Q: The target is a lipocalin-like domain-containing protein from Bacteroidota.

Target sequence: MSCNSQKQEDPKLIGKWNGSLKDSETGGSVEKIILEFTKDGKFIQYLGEGKMQNTIESTYEIQDDKIITVENETKEKAEGSYSVKNDTLTITYEGVENKYVKLK

Starting minibinder: QSKRKEERRLFIRLYIEVKEYFKKNPDSPVLKKVFRIVFKRVQKASSSFDELAERLKELFKNSGVDSSIIEELERIFERVLKSQ

In silico complex, binder last:
Amino acid sequence: MSCNSQKQEDPKLIGKWNGSLKDSETGGSVEKIILEFTKDGKFIQYLGEGKMQNTIESTYEIQDDKIITVENETKEKAEGSYSVKNDTLTITYEGVENKYVKLK
Amino acid sequence: QSKRKEERRLFIRLYIEVKEYFKKNPDSPVLKKVFRIVFKRVQKASSSFDELAERLKELFKNSGVDSSIIEELERIFERVLKSQ
Repeated sequence: MSCNSQKQEDPKLIGKWNGSLKDSETGGSVEKIILEFTKDGKFIQYLGEGKMQNTIESTYEIQDDKIITVENETKEKAEGSYSVKNDTLTITYEGVENKYVKLK
Repeated sequence: QSKRKEERRLFIRLYIEVKEYFKKNPDSPVLKKVFRIVFKRVQKASSSFDELAERLKELFKNSGVDSSIIEELERIFERVLKSQ
């Protein structure tokens, strides 16, 4: 009797990643973004800091080079291509690249 | 390609304006939801301004939002659209 082993894991993805939303006209940072991937399948996005911080909680799973997420509150699905090279995570949604650097 | 880039620019501009309004009203649950909705559109570049407006109208209808908040958000939308 075999266990289900279809769940993919990428240990390099686990942890927190720092990025920013940039104004394409000025190049200035509009918002601080932290992404968190946990070992138990949670994907949490932290937008901003302190009292104004907003969070979006999801579950995630990995299929090949893609991260599939389902937002807890809305049940919205999203699919992004990703890669981890050195301490840089790149996630691409519909051709839009977003880059993050590993925290600590 | 250029349409998607232009849409993303508008959503980033909207995000900036909503964030400035949110700073004045940091405890508003409705503004926190608007903020998250706008952020997701910036991140994915997957919908039009018209679709966003429709979703926000539904949110306002169902949540009993103060009319002053609705009016200011409408002004923000119009300001961003005029910046095209």

All structures and binding outcomes here are computed predictions, not measurements.

In the binder's first helix, Y15 lies against target L21, V30 and E31, hydrogen-bonding to E31. Binder K19 forms a salt bridge with E31 and a hydrogen bond to the V30 backbone. What does Y15V/K19H do?

A: Predicted affinity holds steady, so the parent sequence, the best design so far, stays. V15 touches only target E31, while H19 hydrogen-bonds to it and reaches target M52, perhaps offsetting the lost contacts.

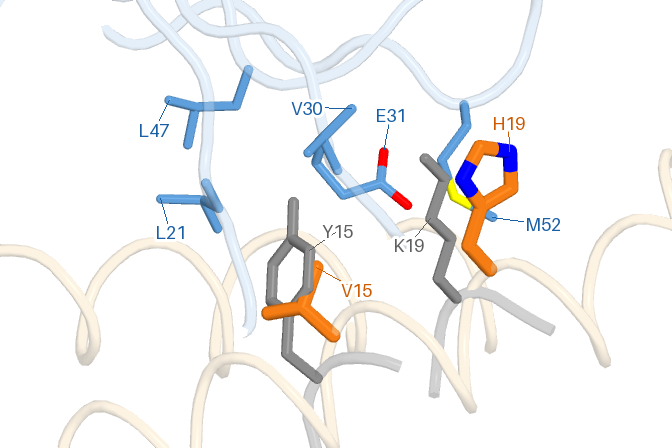
Y15V/K19H near target L21, V30, E31 and M52, with old side chains gray, new ones orange and target residues blue. Here and below, any dashes link polar atoms that lie close in one sampled model; a bond that most other predictions lack is treated as absent in the text.

Q: Binder R4 hydrogen-bonds to the backbone of target E94. What about R4K?

A: It ranks about the same and is not kept. Lysine forms a salt bridge with E94 instead, apparently an even trade.

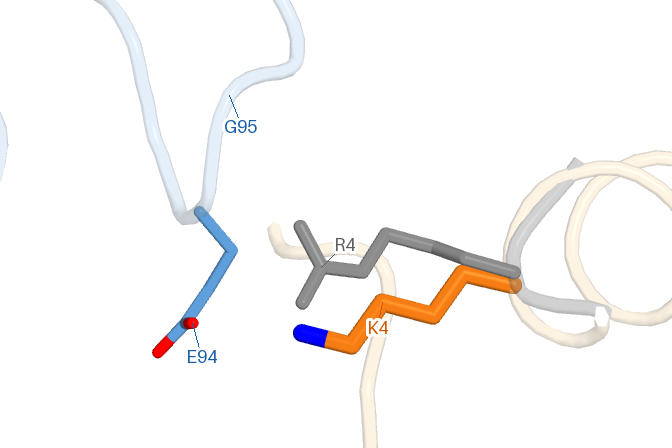
R4K beside target E94 and G95.

Q: Binder R9 pairs with target E25, and binder F22 rests on target M52. How does R9K/F22M fare?

A: The ranking hardly moves, and the parent stands. K9 only grazes target S24 and E25, while M22 keeps the M52 contact. The salt bridge to E25 seems dispensable.

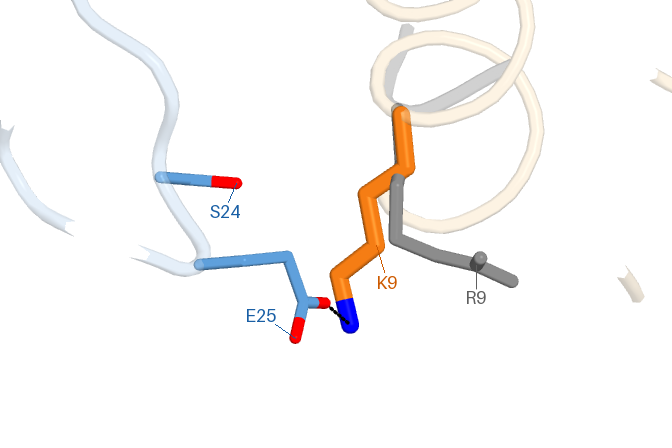
R9K beside target S24 and E25.

Q: Binder I12 just brushes target K22, D23 and V30, while K44, in the second helix, meets target A78 and Y93. And I12M/K44Q?

A: That brings a predicted gain and becomes the parent sequence. M12 settles against target L21, D23 and V30, Q44 retains Y93, and binder F39 also reaches L21. The longer, flexible methionine may fill this partly hydrophobic patch better, though neither mutation is tested alone.

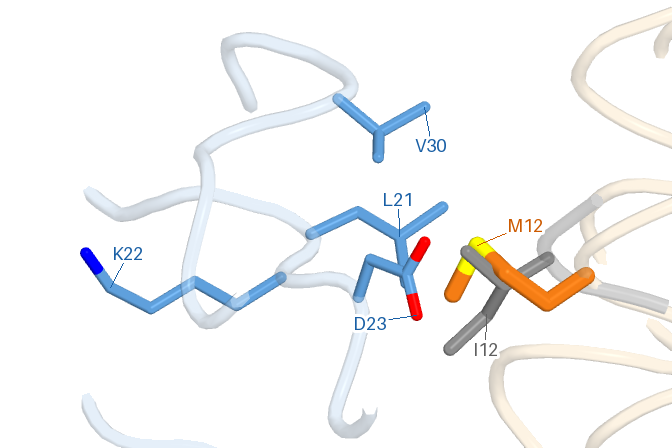
I12M among target L21, K22, D23 and V30.

Q: What if F22Y adds a hydroxyl to the ring touching target M52?

A: Predicted binding is essentially unchanged, so F22 stays. Tyrosine makes the same contact, and its hydroxyl appears to add nothing.

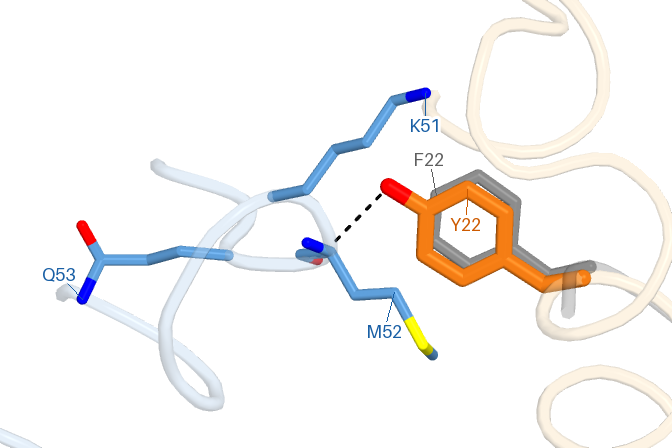
F22Y near target K51, M52 and Q53.

Q: P26, in the loop after the binder's first helix, also touches target M52. What happens with P26L?

A: There is a large predicted loss, and the mutation is dropped. The binder cannot be placed reliably, so contacts offer no explanation. Proline's rigid backbone may help shape this loop.

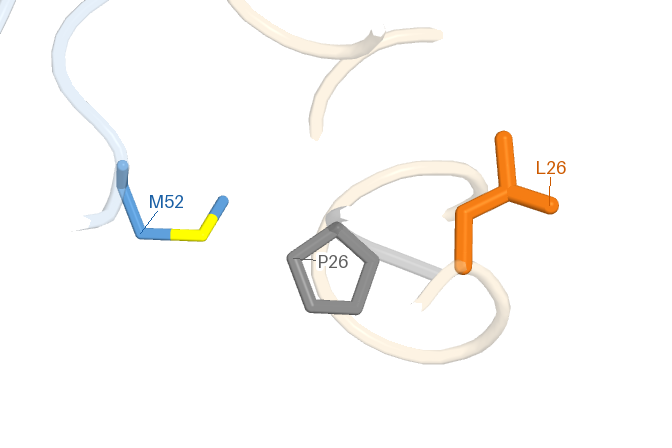
P26L overlaid on the parent's pose near target M52.

Q: F39, in the binder's second helix, sits against target L21, I33, L47 and I56. How about F39N?

A: It ranks far worse, so F39 remains. Asparagine keeps only L47 of that group. A small polar amide probably cannot cover these hydrophobic strand residues as an aromatic ring does.

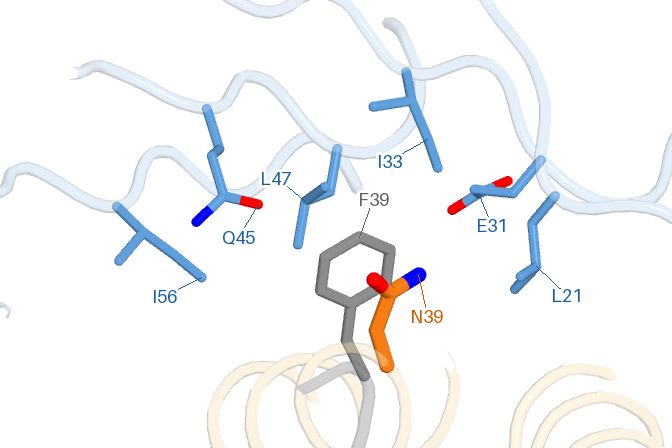
F39N facing target L21, I33, L47 and I56.

Q: K19E reverses the charge of the binder residue that engages target E31 and the V30 backbone. What follows?

A: Predicted affinity decreases sharply, and K19 is retained. No dependable binding arrangement emerges. Glutamate would likely repel E31 and cannot donate a hydrogen bond, whereas lysine and the earlier histidine can.

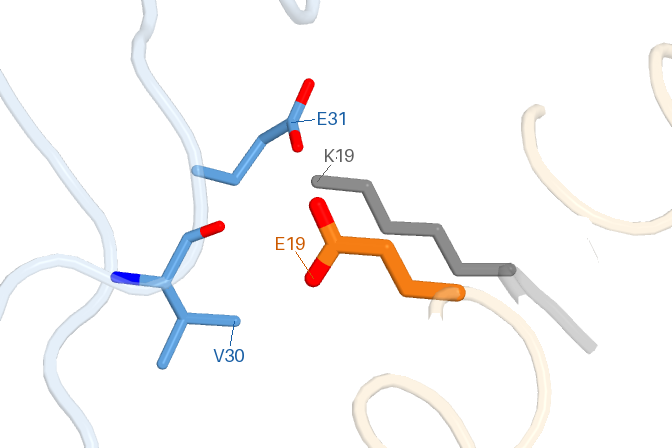
K19E beside target V30 and E31.

Q: What about R9Y/P26D, which replaces the binder's salt bridge to target E25 and its loop contact with target M52?

A: This is a much poorer predicted binder and is set aside. Y9 touches and hydrogen-bonds to E25, but D26 has no lasting contact, and hydrogen bonds to target N54 and Q45 disappear. Given P26L, losing proline is a plausible cause, though tyrosine may contribute.

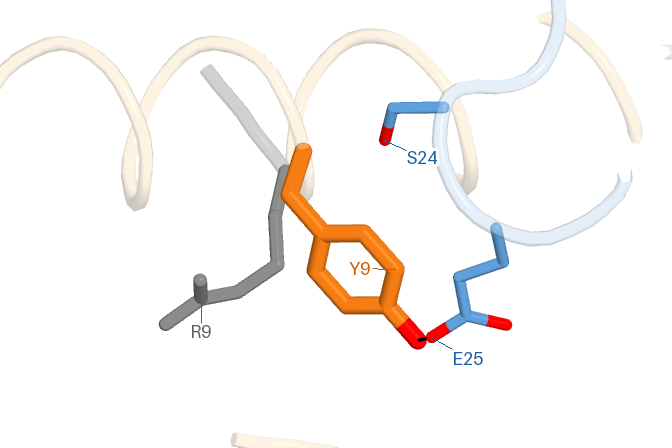
R9Y near target S24 and E25.

Q: Binder R8 leans on target V96, and binder Q44 on target Y93. How does R8Q/Q44M compare?

A: It ranks worse, leaving the parent unchanged. Q8 loses its hold on the target, while M44 touches both Y93 and target A78. Losing V96 may outweigh the added contact, but the mutations' effects cannot be separated.

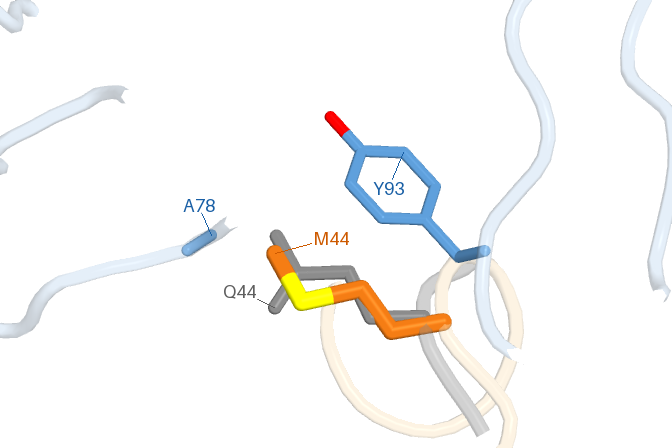
Q44M beside target A78 and Y93.

Q: V42, in the binder's second helix, contacts target L21. What does V42Y do?

A: Predicted affinity increases, making this the parent sequence. Y42 still rests on L21, and elsewhere binder K40 gains packing against target E71, binder R41 pairs with target E76, and binder A45 meets target E94. The larger ring may cover the leucine better and adjust how the helix sits.

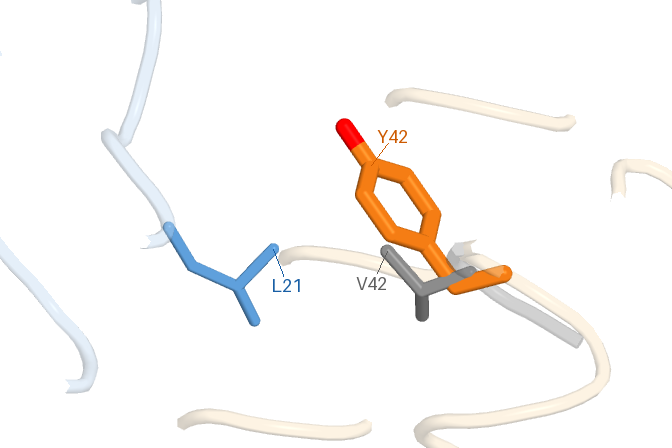
V42Y beside target L21.

Q: And I16Y, where the binder's first helix meets target V30?

A: The result is a predicted loss, so I16 stays. Y16 still touches V30, and binder Y42 gains hydrogen bonds to the target backbone, but binder K32 loses its bond to target N54 and binder Q43 leaves target Y93. The bulky ring may nudge the binder out of position.

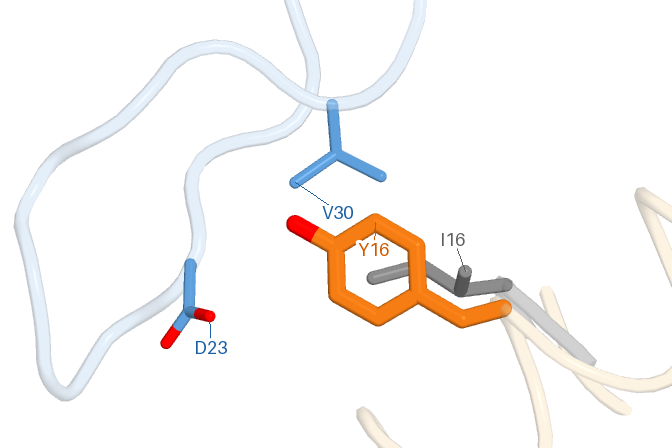
I16Y near target D23 and V30.

Q: Binder K33, in the second helix, and R55, in the third, form salt bridges with target E73 and E76, respectively. What comes of K33P/R55M?

A: The variant is a poorer predicted binder and is not carried forward. Neither new residue holds a target contact, and binder R36 also loses its bridge to E73. Removing positive charge beside this acidic patch probably hurts, and proline may also disturb the helix.

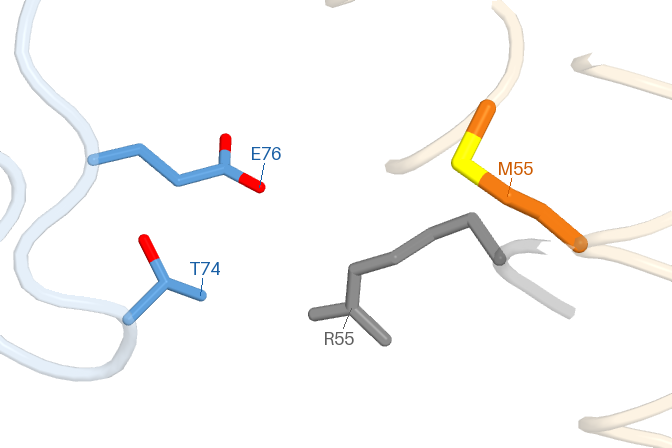
R55M near target T74 and E76.

Q: Binder I16 touches target V30, and binder K19 engages target V30 and E31. What about I16W/K19W?

A: It ranks far worse and is discarded. The binder's placement is too uncertain to read contacts from. The tryptophans may crowd this site, in keeping with I16Y, and the charge partner for E31 is gone.

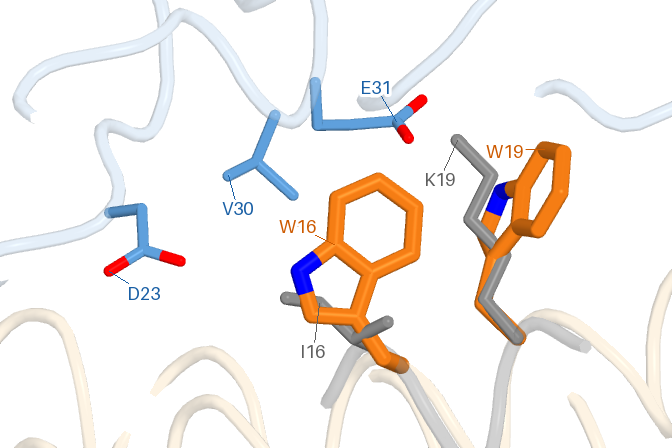
I16W/K19W near target D23, V30 and E31.

Q: In the current parent, binder F22 only skims target M52. How does F22M do alone?

A: Predicted affinity decreases, so phenylalanine is kept. M22 does lie against M52, so the contacts do not explain the loss. The same mutation is neutral alongside R9K in the starting design, suggesting that context matters.

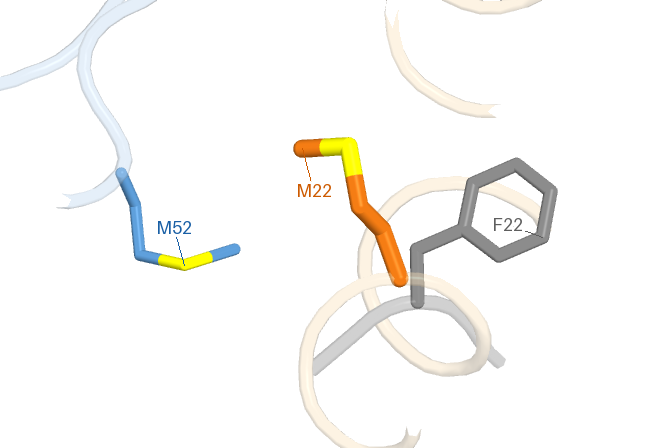
F22M beside target M52.

Q: S46, in the loop after the binder's second helix, has no consistent target contact. What does S46K change?

A: It ranks better and is adopted. K46 has no consistent contact either, though binder A45 gains target V96 and binder R41 loses its bridge to target E76. The cause is unclear: the loop may shift, or extra positive charge may suit the acidic site.

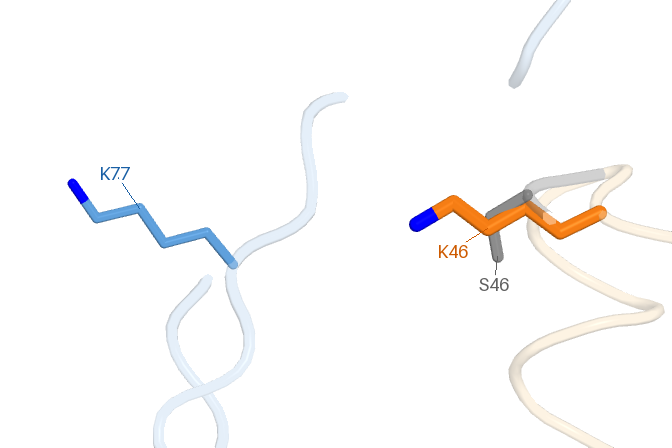
S46K with target K77.

Q: Which design ranks best overall?

A: The one carrying I12M/V42Y/K44Q/S46K, which ranks far better than the start and has a confidently predicted interface.

Final sequence: QSKRKEERRLFMRLYIEVKEYFKKNPDSPVLKKVFRIVFKRYQQAKSSFDELAERLKELFKNSGVDSSIIEELERIFERVLKSQ

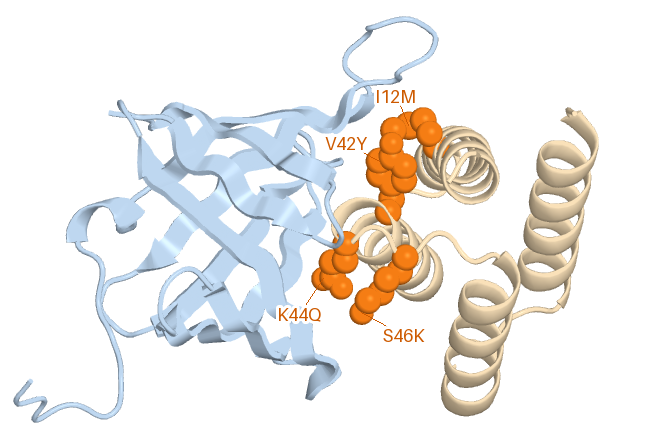
The final complex, with the target pale blue, the binder pale orange and the side chains changed from the start as orange spheres.

Q: What does this target want from a binder?

A: The predictions favor a hydrophobic center with a positively charged rim. At the center, binder F39 covers target L21, I33, L47 and I56, helped by a tyrosine at binder position 42. Methionine at 12 and glutamine at 44 are favored as a pair. Around the rim, binder K19 meets target E31, and binder K33, R36, K40 and R55 face target E71, E73 and E76. The predictions also favor proline at binder position 26, lysine at 46, a compact hydrophobic residue at 16 and possibly arginine at 8, while 4 and 9 appear to accept lysine.

They disfavor a small polar residue at binder position 39, a negative charge at 19, bulky aromatics at 16, replacing the loop proline, and trading the basic residues at 33 and 55 for proline and methionine.